# Side-chain substitutions in an antibody Fv against a Butyricimonas XRE family regulator

A binder at this site must satisfy exposed backbone groups and both acidic and basic side chains while covering the hydrophobic residues among them. The target, an XRE family transcriptional regulator from Butyricimonas (possibly one domain of it), presents this mixture on helices and a connecting loop. All structures and outcomes below are computed predictions, not measurements.

Target sequence: MKTKVQLYTSEKAKQYRLDADMSLRYLGDCLNVSHTFIHDVEDPEKDQAYNLNHINELAKIFKCTLWDFIPEKPL

Starting Fv: VH: EVQLEESGGGLVTPGGSLRLSCAASGYTFSSYSMSWVRQTPEKRLEWVAFIFKGGGIKSYPDTVKGRFTISRDDAKNTLYLQMSSLQSEDTAMYYCTRGKRSAMDYWGRGTTLTVSS VL: QAVVTQESALTTSPGETVTLTCRSSTGAVTEDQLRNWVQEKPDHLFTGLIGADNIRVAGVPVRFSGSLIGGKAALTITGAQTEDEAIYFCALRYNSVKVFGGGTKLTVL

Folding the sequences together gives this model.
């Protein structure tokens, strides 16, 4: 099971992926991970989660700030 | 209420250029992705261009890549489509659409482009 | 280029359940390919119905639902109404390319 902060990051990254019209495979390629990893990170019932290096790359990919994926206050 | 209004369509000869505009209101324009979709005289829908919020991510089908450029001015709540090297196959009604979770939820009423000798 | 195929026309009656399908020339439709369903009414009035993960666009009646059935994208109208008479388009994504189907004209008699 993901922690609350991991769920927050996964939900924000999924929102950005869908809003950017990106497939699981395309985002996986951008992060150099499998599309299955992206799928599992986006599934709230799975254990997979983005690490800090992934979050840094997500901010580059979406041309935004790391703060878009990280809650301001602890959860 | 979300409103999208296209303008700038007209009659152009092959090889010509034209810029379409889409005025957006009723929502925070800068927070949404936008697209251009056209409907041909044969009533087929064709996706033409996509732009992410912030404007840093754009995509196009091969049929228009290199000829069409999508852009946005968030200060003016306006979406643009710059078209060049126009061909008869570009004749269509052009719609701007708002993206939300990959859905094209709101559409404008369209502006007509005719490419003819 | 991939081809997206829809029924050209379907007829139903008020209160009936009808399902429109959207087939890909490349094989079974996956969740990663499903983009949206769009309704066209006269005169060139387009509205979105369904987006990613088969989520209804805000304000769309609950009688509209999206799904994957037998390797096809499907739009089901449970309890069709006369105002549902329209042309319905689906769109699928192939990498970064979006492809619309030819549209299904739904008649409600």
């Amino acid at each position: 099971m993901k922690t609350k902060v991991q769920l927050y990051t996964s939900e924000k990254a999924k929102q950005y992926r869908l809003d950017a019209d990106m497939s699981l495979r395309y985002l996986g390629d951008c992060l150099n991970v499998s599309h299955t990893f992206i799928h599992d990170v986006e599934d709230p019932e799975k254990d997979q989660a983005y690490n800090l290096n992934h979050i840094n790359e997500l901010a580059k990919i979406f041309k935004c700030t790391l703060w878009d994926f990280i809650p301001e206050k602890p959860l | 209420e979300v409103q999208l209004e296209e303008s700038g369509g007209g009659l152009v000869t092959p090889g010509g250029s034209l810029r379409l505009s889409c005025a957006a209101s009723g929502y925070t324009f800068s927070s949404y992705s936008m697209s251009w979709v056209r409907q041909t005289p044969e009533k087929r829908l064709e996706w033409v261009a996509f732009i992410f919020k912030g404007g840093g991510i754009k995509s196009y089908p091969d049929t228009v890549k290199g000829r069409f450029t999508i852009s946005r001015d968030d200060a003016k709540n306006t979406l643009y489509l710059q078209m060049s090297s126009l061909q008869s196959e570009d004749t269509a009604m052009y719609y701007c659409t708002r993206g939300k979770r990959s859905a094209m939820d709101y559409w404008g009423r369209g502006t007509t482009l005719t490419v003819s000798s | 280029q991939a081809v997206v195929t829809q029924e050209s026309a379907l007829t139903t009656s008020p209160g009936e359940t009808v399902t429109l399908t959207c087939r890909s020339s490349t094989g079974a439709v996956t969740e990663d390919q499903l983009r949206n369903w769009v309704q066209e009414k006269p005169d060139h009035l387009f509205t979105g119905l369904i987006g990613a993960d088969n989520i209804r666009v805000a304000g769309v009646p609950v009688r509209f639902s999206g799904s994957l059935i037998g390797g096809k994208a499907a739009l089901t109208i449970t309890g069709a109404q006369t105002e549902d008479e329209a042309i319905y388009f689906c769109a699928l994504r192939y990498n970064s390319v979006k492809v619309f189907g030819g549209g299904t004209k739904l008649t409600v008699l």

Numbering is sequential along each chain. Binder residues are marked VH or VL, and unmarked residues belong to the target. Each variant is compared with the working design, the best so far, and its substitutions are carried forward only where stated.

## Variant 1

This variant has glutamate in place of VH Ser31, aspartate in place of VH Ser33 and glycine in place of VL Asn54. Only VH Ser33 has a steady contact, a hydrogen bond to the Asp19 backbone. Upon these substitutions, the complex is predicted to form far less readily. No reliable binding geometry emerges. Added negative charge near Asp19 and Asp21 may be responsible, although no substitution is isolated.

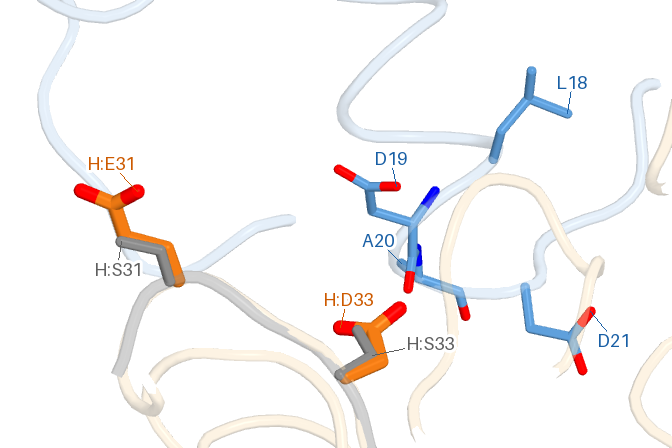
VH Ser33Asp and Ser31Glu overlaid on the earlier pose near Leu18 to Asp21, with old side chains gray, new ones orange and target residues blue. Dashes in these pictures mark polar contacts in a single prediction; the text follows the consensus of the predictions, so the two can differ.

## Variant 2

Asparagine in place of VH Gly56 accompanies glutamate in place of VL Arg35 and aspartate in place of VL Asn95. The first two original residues graze Lys63 and Asp21, respectively, and the third has no steady partner. The predicted result is a gain in affinity, and this becomes the working design. VH Asn56 hydrogen-bonds to the Ile61 backbone and lies against Lys63, while VH Lys53 gains a salt bridge to Asp19. Neither new VL residue makes steady contact, so the VH contacts are a plausible but unproven explanation.

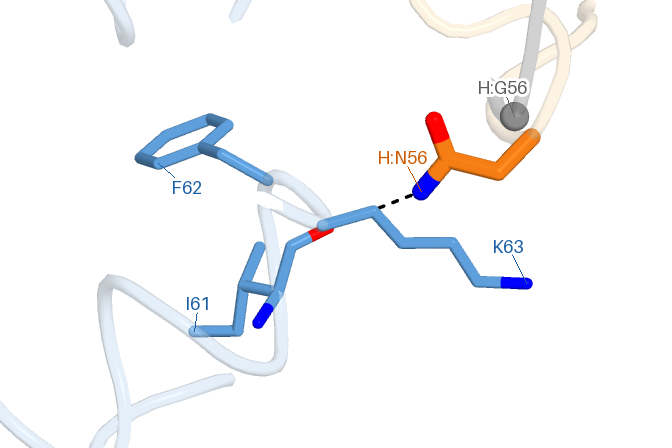
VH Gly56Asn with Ile61, Phe62 and Lys63.

## Variant 3

Tryptophan is tested in place of VH Ser102, whose backbone hydrogen-bonds to that of Leu18. This binder underperforms the working design in predicted binding. The tryptophan holds no steady contact, perhaps because its bulk prevents the two backbones from meeting.

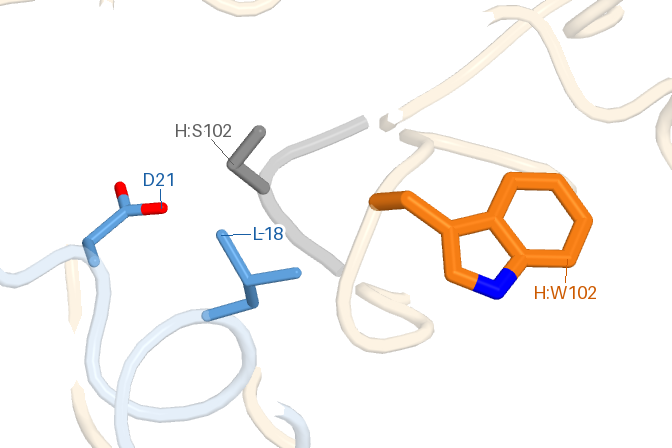
VH Ser102Trp with Leu18 and Asp21.

## Variant 4

Threonine stands in place of VH Lys53, which rests on Tyr16 and pairs with Asp19. The computed effect on binding is negative. Both contacts disappear, presumably because threonine lacks lysine's reach and charge.

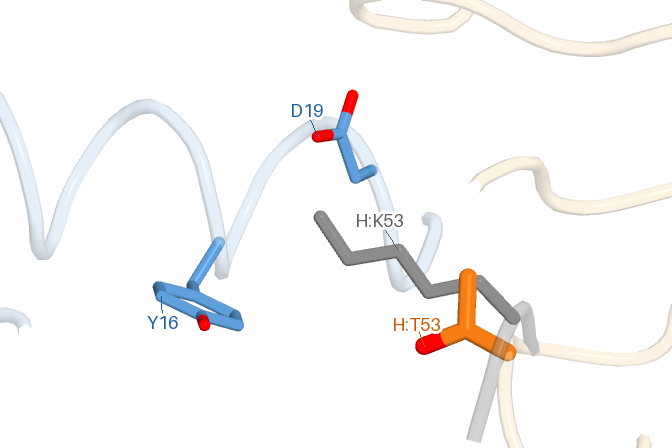
VH Lys53Thr with Tyr16 and Asp19.

## Variant 5

Glycine is introduced in place of VL Asp53, the salt-bridge partner of Lys14. Upon substitution, the complex is expected to form about as readily. The bridge is lost, as is VL Ala52's contact with Leu18. The ion pair may contribute little beyond what water already provides.

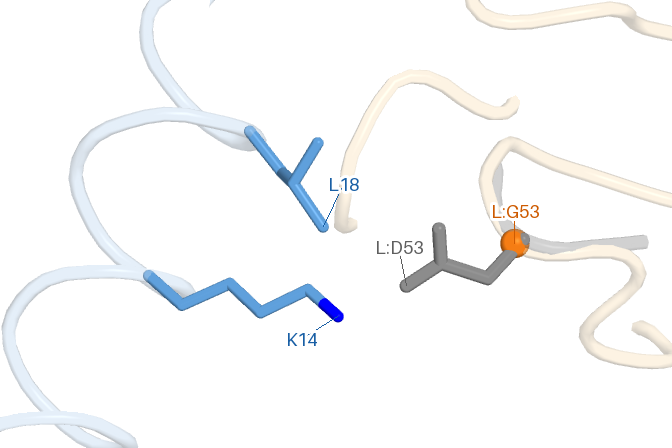
VL Asp53Gly with Lys14 and Leu18.

## Variant 6

Phenylalanine is tried in place of VH Ser102, the backbone partner of Leu18. The prediction is a large loss in affinity. The ring meets Asp21, but the hydrogen bond disappears, along with packing of VH Arg101 on Leu18 and VL Asp32 on Ser23. As with tryptophan, crowding seems likely.

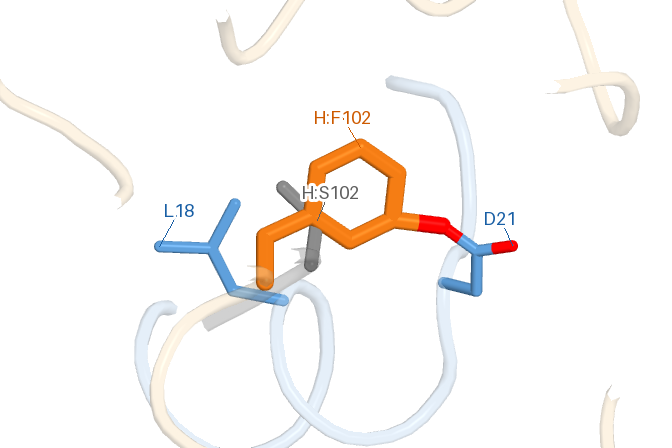
VH Ser102Phe with Leu18 and Asp21.

## Variant 7

VH receives histidine in place of Lys100, which grazes Asp19, and lysine in place of Arg101, which contacts Leu18 and Asp19. VL receives tyrosine in place of Leu34, which rests on Leu18, and histidine in place of Arg93, which pairs with Asp21. This binder falls short of the working design in modelled binding. VH Lys101 keeps the backbone bond to Asp19, and VL Tyr34 bonds to the Asp21 and Met22 backbones. However, both Leu18 contacts vanish, as do the salt bridges from VL position 93 to Asp21 and VL Asp32 to Arg17. Together these losses may outweigh the new bonds.

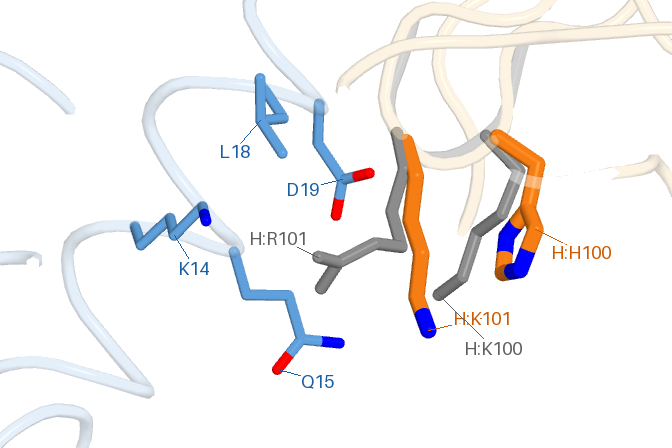
VH Arg101Lys and Lys100His with Lys14, Gln15, Leu18 and Asp19.

## Variant 8

This variant combines arginine in place of VH Ser102, methionine in place of VL Asp32 and tryptophan in place of VL Asp53. The original residues engage Leu18, the Arg17/Ser23/Leu24 patch and Lys14, respectively. The predicted effect on binding is strongly negative. The complex has no dependable pose, possibly because three larger side chains displace several polar contacts at once.

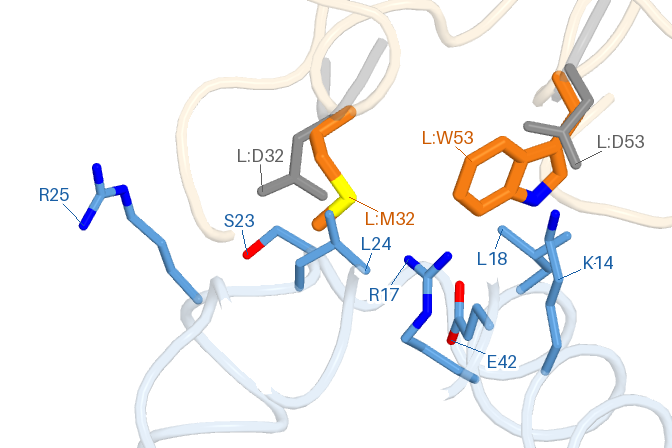
VL Asp32Met and Asp53Trp overlaid on the earlier pose near Lys14, Arg17, Ser23 and Leu24.

## Variant 9

Tyrosine in place of VH Phe52 joins leucine in place of VL Asp32 and phenylalanine in place of VL Arg93. Beforehand, VH Phe52 covers Tyr16, Asp19, Ala20 and Phe62, VL Asp32 bonds to Arg17 and Leu24, and VL Arg93 pairs with Asp21. Upon substitution, the complex is computed to form less readily. VH Tyr52 trades Tyr16 for a bond to the Phe62 backbone, VL Phe93 covers Asp21 to Ser23, and VL Leu32 only brushes Leu24 and His39. Losing the VL Asp32 bonds is one possible cause.

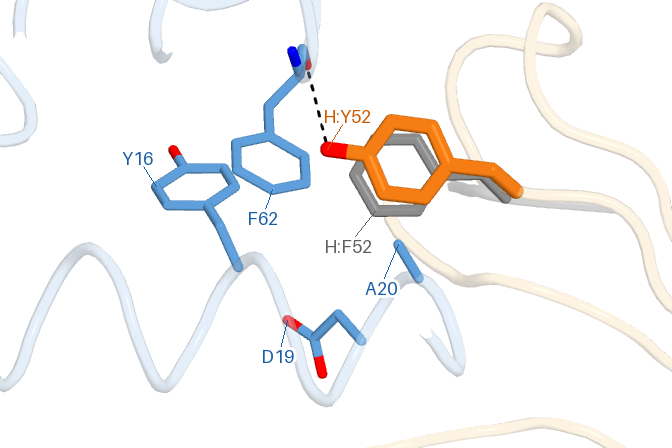
VH Phe52Tyr with Tyr16, Asp19, Ala20 and Phe62.

## Variant 10

Alanine is used in place of VH Gly54, which has no steady contact. The expected result is a gain in affinity, and the working design adopts it. The added methyl group meets Lys63, probably along its aliphatic stem, and may also stiffen the loop.

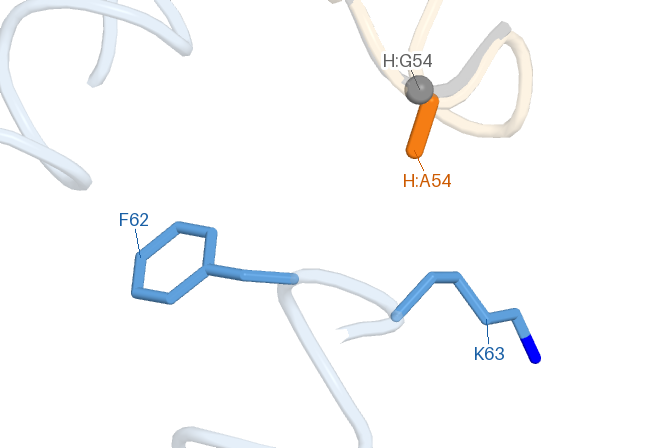
VH Gly54Ala with Phe62 and Lys63.

## Variant 11

Threonine appears in place of VH Ser33, which bonds to the Asp19 backbone. This binder trails the working design in predicted binding. That bond survives, but one between VL Asp95 and Ser23 is lost. The extra methyl may shift the fit, though local contacts do not explain the decline.

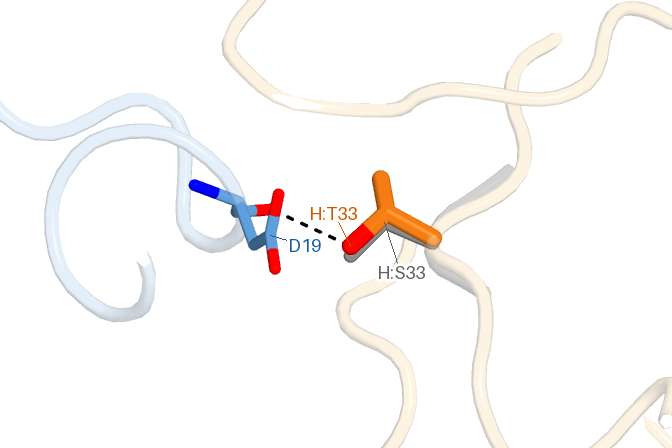
VH Ser33Thr with Asp19.

## Variant 12

Isoleucine is tested in place of VL Ser96, which lacks a steady partner. The modelled effect on binding is neutral. It reaches Tyr26, and contacts appear elsewhere with Asp21, Met22 and Phe62, so additional contacts need not improve the prediction.

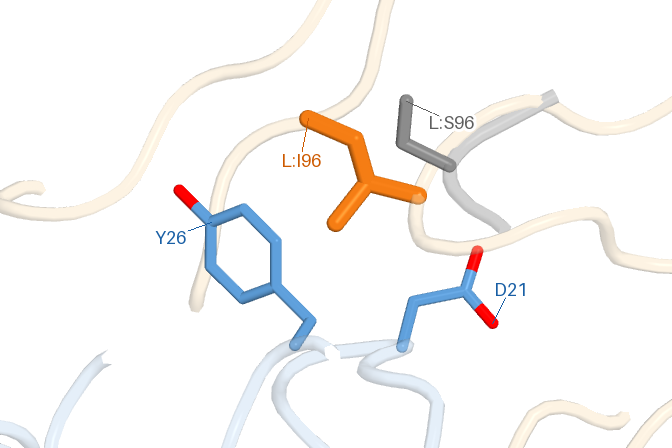
VL Ser96Ile with Asp21 and Tyr26.

## Variant 13

VL receives isoleucine in place of Leu34, glutamate in place of Asp53, leucine in place of Arg93 and isoleucine in place of Ser96. In the working design, VL Leu34 and VL Ser96 have no steady contact, VL Asp53 pairs with Lys14, and VL Arg93 pairs with Asp21 but sits near the like-charged Arg17. Upon substitution, the complex is predicted to form more readily, and all four are carried forward.

VL Ile34 meets Leu18, VL Glu53 adds packing to the Lys14 bridge, VL Leu93 covers Asp21 to Ser23, and VL Ile96 reaches Tyr26. Better packing and relief of repulsion may offset the lost bridges from VL Arg93 to Asp21 and VL Asp32 to Arg17. Only VL Ile96 has been tested alone, without benefit.

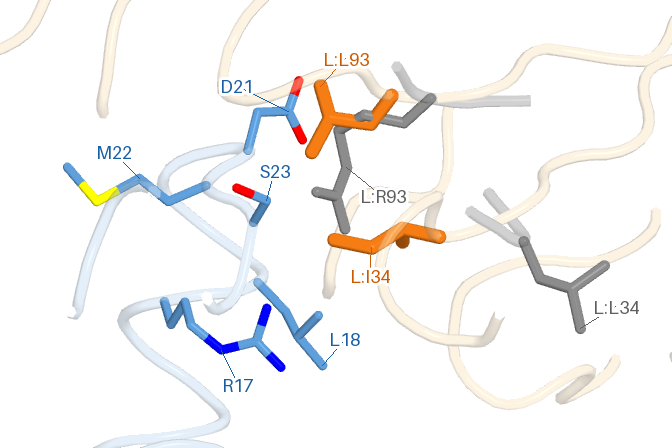
VL Arg93Leu and Leu34Ile with Arg17, Leu18, Asp21, Met22 and Ser23.

## Variant 14

Histidine is tried alone in place of VH Lys100, which grazes Asp19. The prediction is no real difference in affinity. Histidine's contact is equally slight, suggesting that this substitution contributes little to the decline in variant 7.

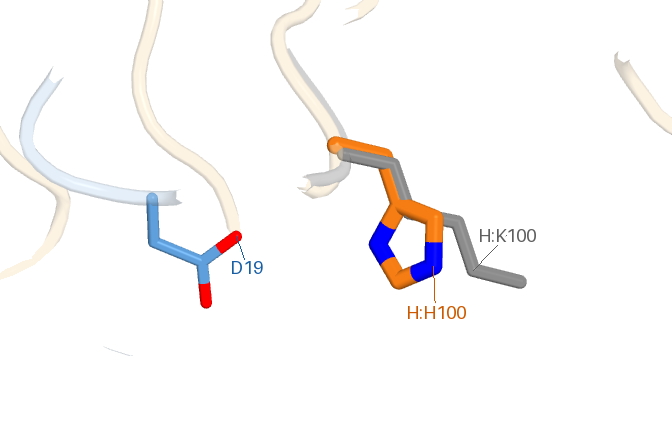
VH Lys100His with Asp19.

## Variant 15

Threonine stands in place of VL Ile96, which rests on Tyr26. This binder roughly matches the working design in computed binding. Threonine keeps the contact, and VL Asp95 gains a bridge to Arg25. The position appears permissive.

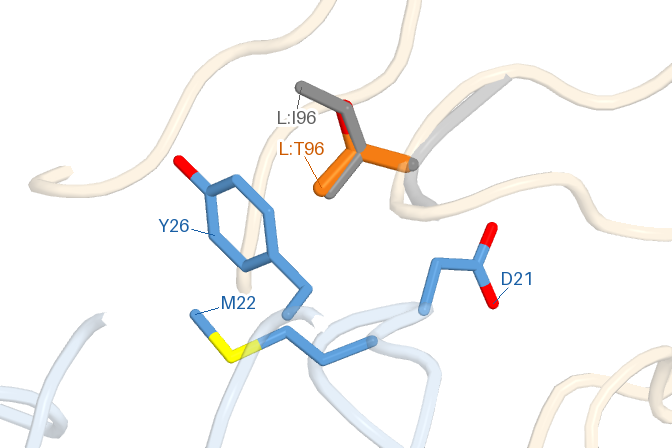
VL Ile96Thr with Asp21, Met22 and Tyr26.

## Variant 16

Asparagine is restored in place of VL Asp95, which hydrogen-bonds to Ser23 and lies against Tyr26. The predicted effect on binding is neutral. The similarly shaped amide preserves these contacts, so the charge seems dispensable.

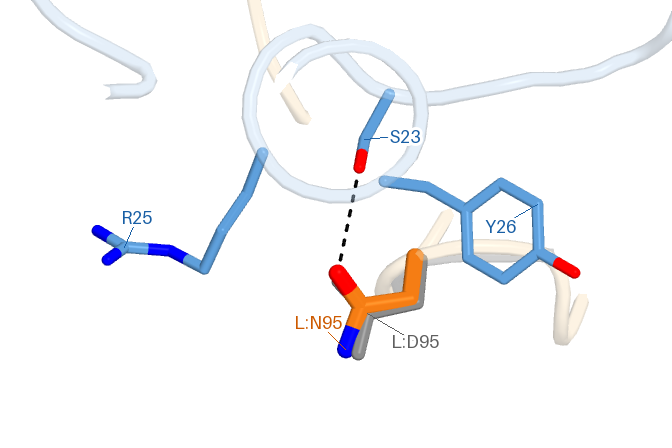
VL Asp95Asn with Ser23, Arg25 and Tyr26.

## Variant 17

VH receives histidine in place of Ser35, glutamate in place of Phe52 and arginine in place of Lys53. The serine grazes Asp21, the phenylalanine covers Tyr16, Asp19, Ala20 and Phe62, and the lysine engages Tyr16 and Asp19. Upon substitution, the complex is expected to form far less readily. VH Arg53 keeps both partners, but VH Glu52 only brushes Asp19, and neighbouring residues lose contacts with Met22, Ile61 and Lys63. Exchanging an aromatic ring for an acid beside Asp19 is the likeliest cause, though it is not isolated.

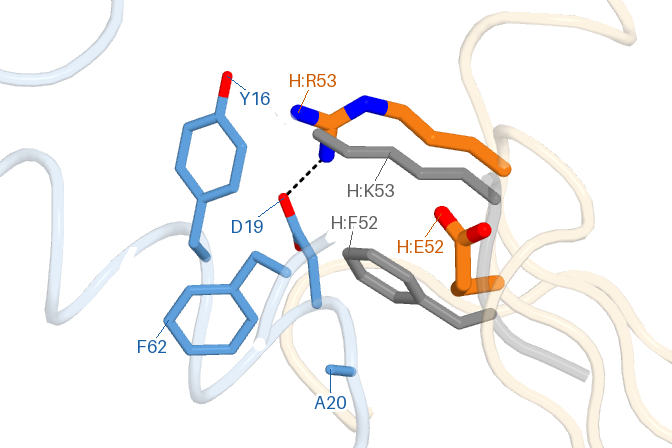
VH Phe52Glu and Lys53Arg with Tyr16, Asp19, Ala20 and Phe62.

## Variant 18

Histidine in place of VH Arg101 accompanies arginine in place of VH Ser102 and tryptophan in place of VL Leu93. The original VH pair engages Glu11, Leu18, Asp19 and Asp21, while VL Leu93 covers Asp21 to Ser23. The prediction is a large loss in affinity. VL Trp93 keeps the same partners, but VH His101 loses the Glu11 bridge and VH Arg102 exchanges hydrogen bonds for packing. Bonds to Leu24 and His39 also disappear, consistent with bulk prying the surfaces apart.

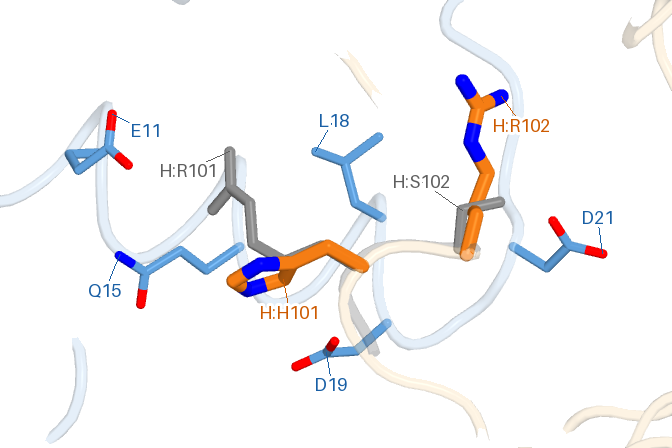
VH Arg101His and Ser102Arg with Glu11, Gln15, Leu18, Asp19 and Asp21.

## What the predictions favor

The best design is variant 13, which incorporates variants 2 and 10 and is predicted to bind far better than the starting Fv.

Final Fv: VH: EVQLEESGGGLVTPGGSLRLSCAASGYTFSSYSMSWVRQTPEKRLEWVAFIFKAGNIKSYPDTVKGRFTISRDDAKNTLYLQMSSLQSEDTAMYYCTRGKRSAMDYWGRGTTLTVSS VL: QAVVTQESALTTSPGETVTLTCRSSTGAVTEDQIENWVQEKPDHLFTGLIGAENIRVAGVPVRFSGSLIGGKAALTITGAQTEDEAIYFCALLYDIVKVFGGGTKLTVL

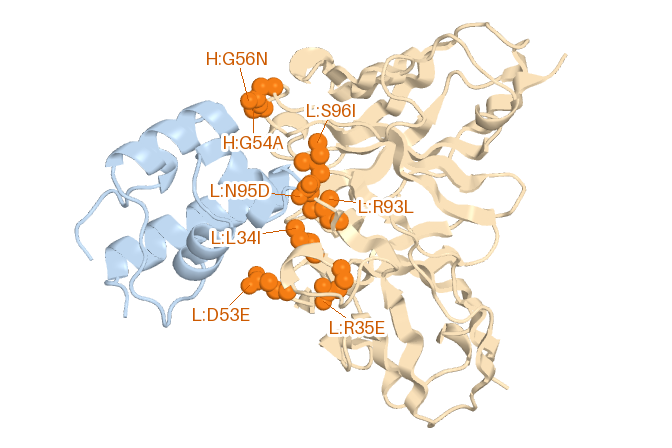
The final complex, with the target pale blue, the binder pale orange and side chains that differ from the start as orange spheres.

The predictions favor small hydrogen-bonding residues against the Leu18 to Asp21 stretch, specifically serine at VH 33 and VH 102. Beside them, a long cation at VH 53 pairs with Asp19, and alanine at VH 54 meets Lys63.

Evidence from combined substitutions, which is less certain, supports phenylalanine at VH 52, asparagine at VH 56, arginine at VH 101 and aspartate at VL 32. It also supports aliphatic side chains at VL 34 and VL 93, covering Leu18 and the Asp21 to Ser23 loop. VH 100 and VL 53, 95 and 96 tolerate the single substitutions tested.

The changes to avoid are bulk at VH 102, even one extra methyl at VH 33, a short neutral residue at VH 53 and, probably, new acids facing Asp19.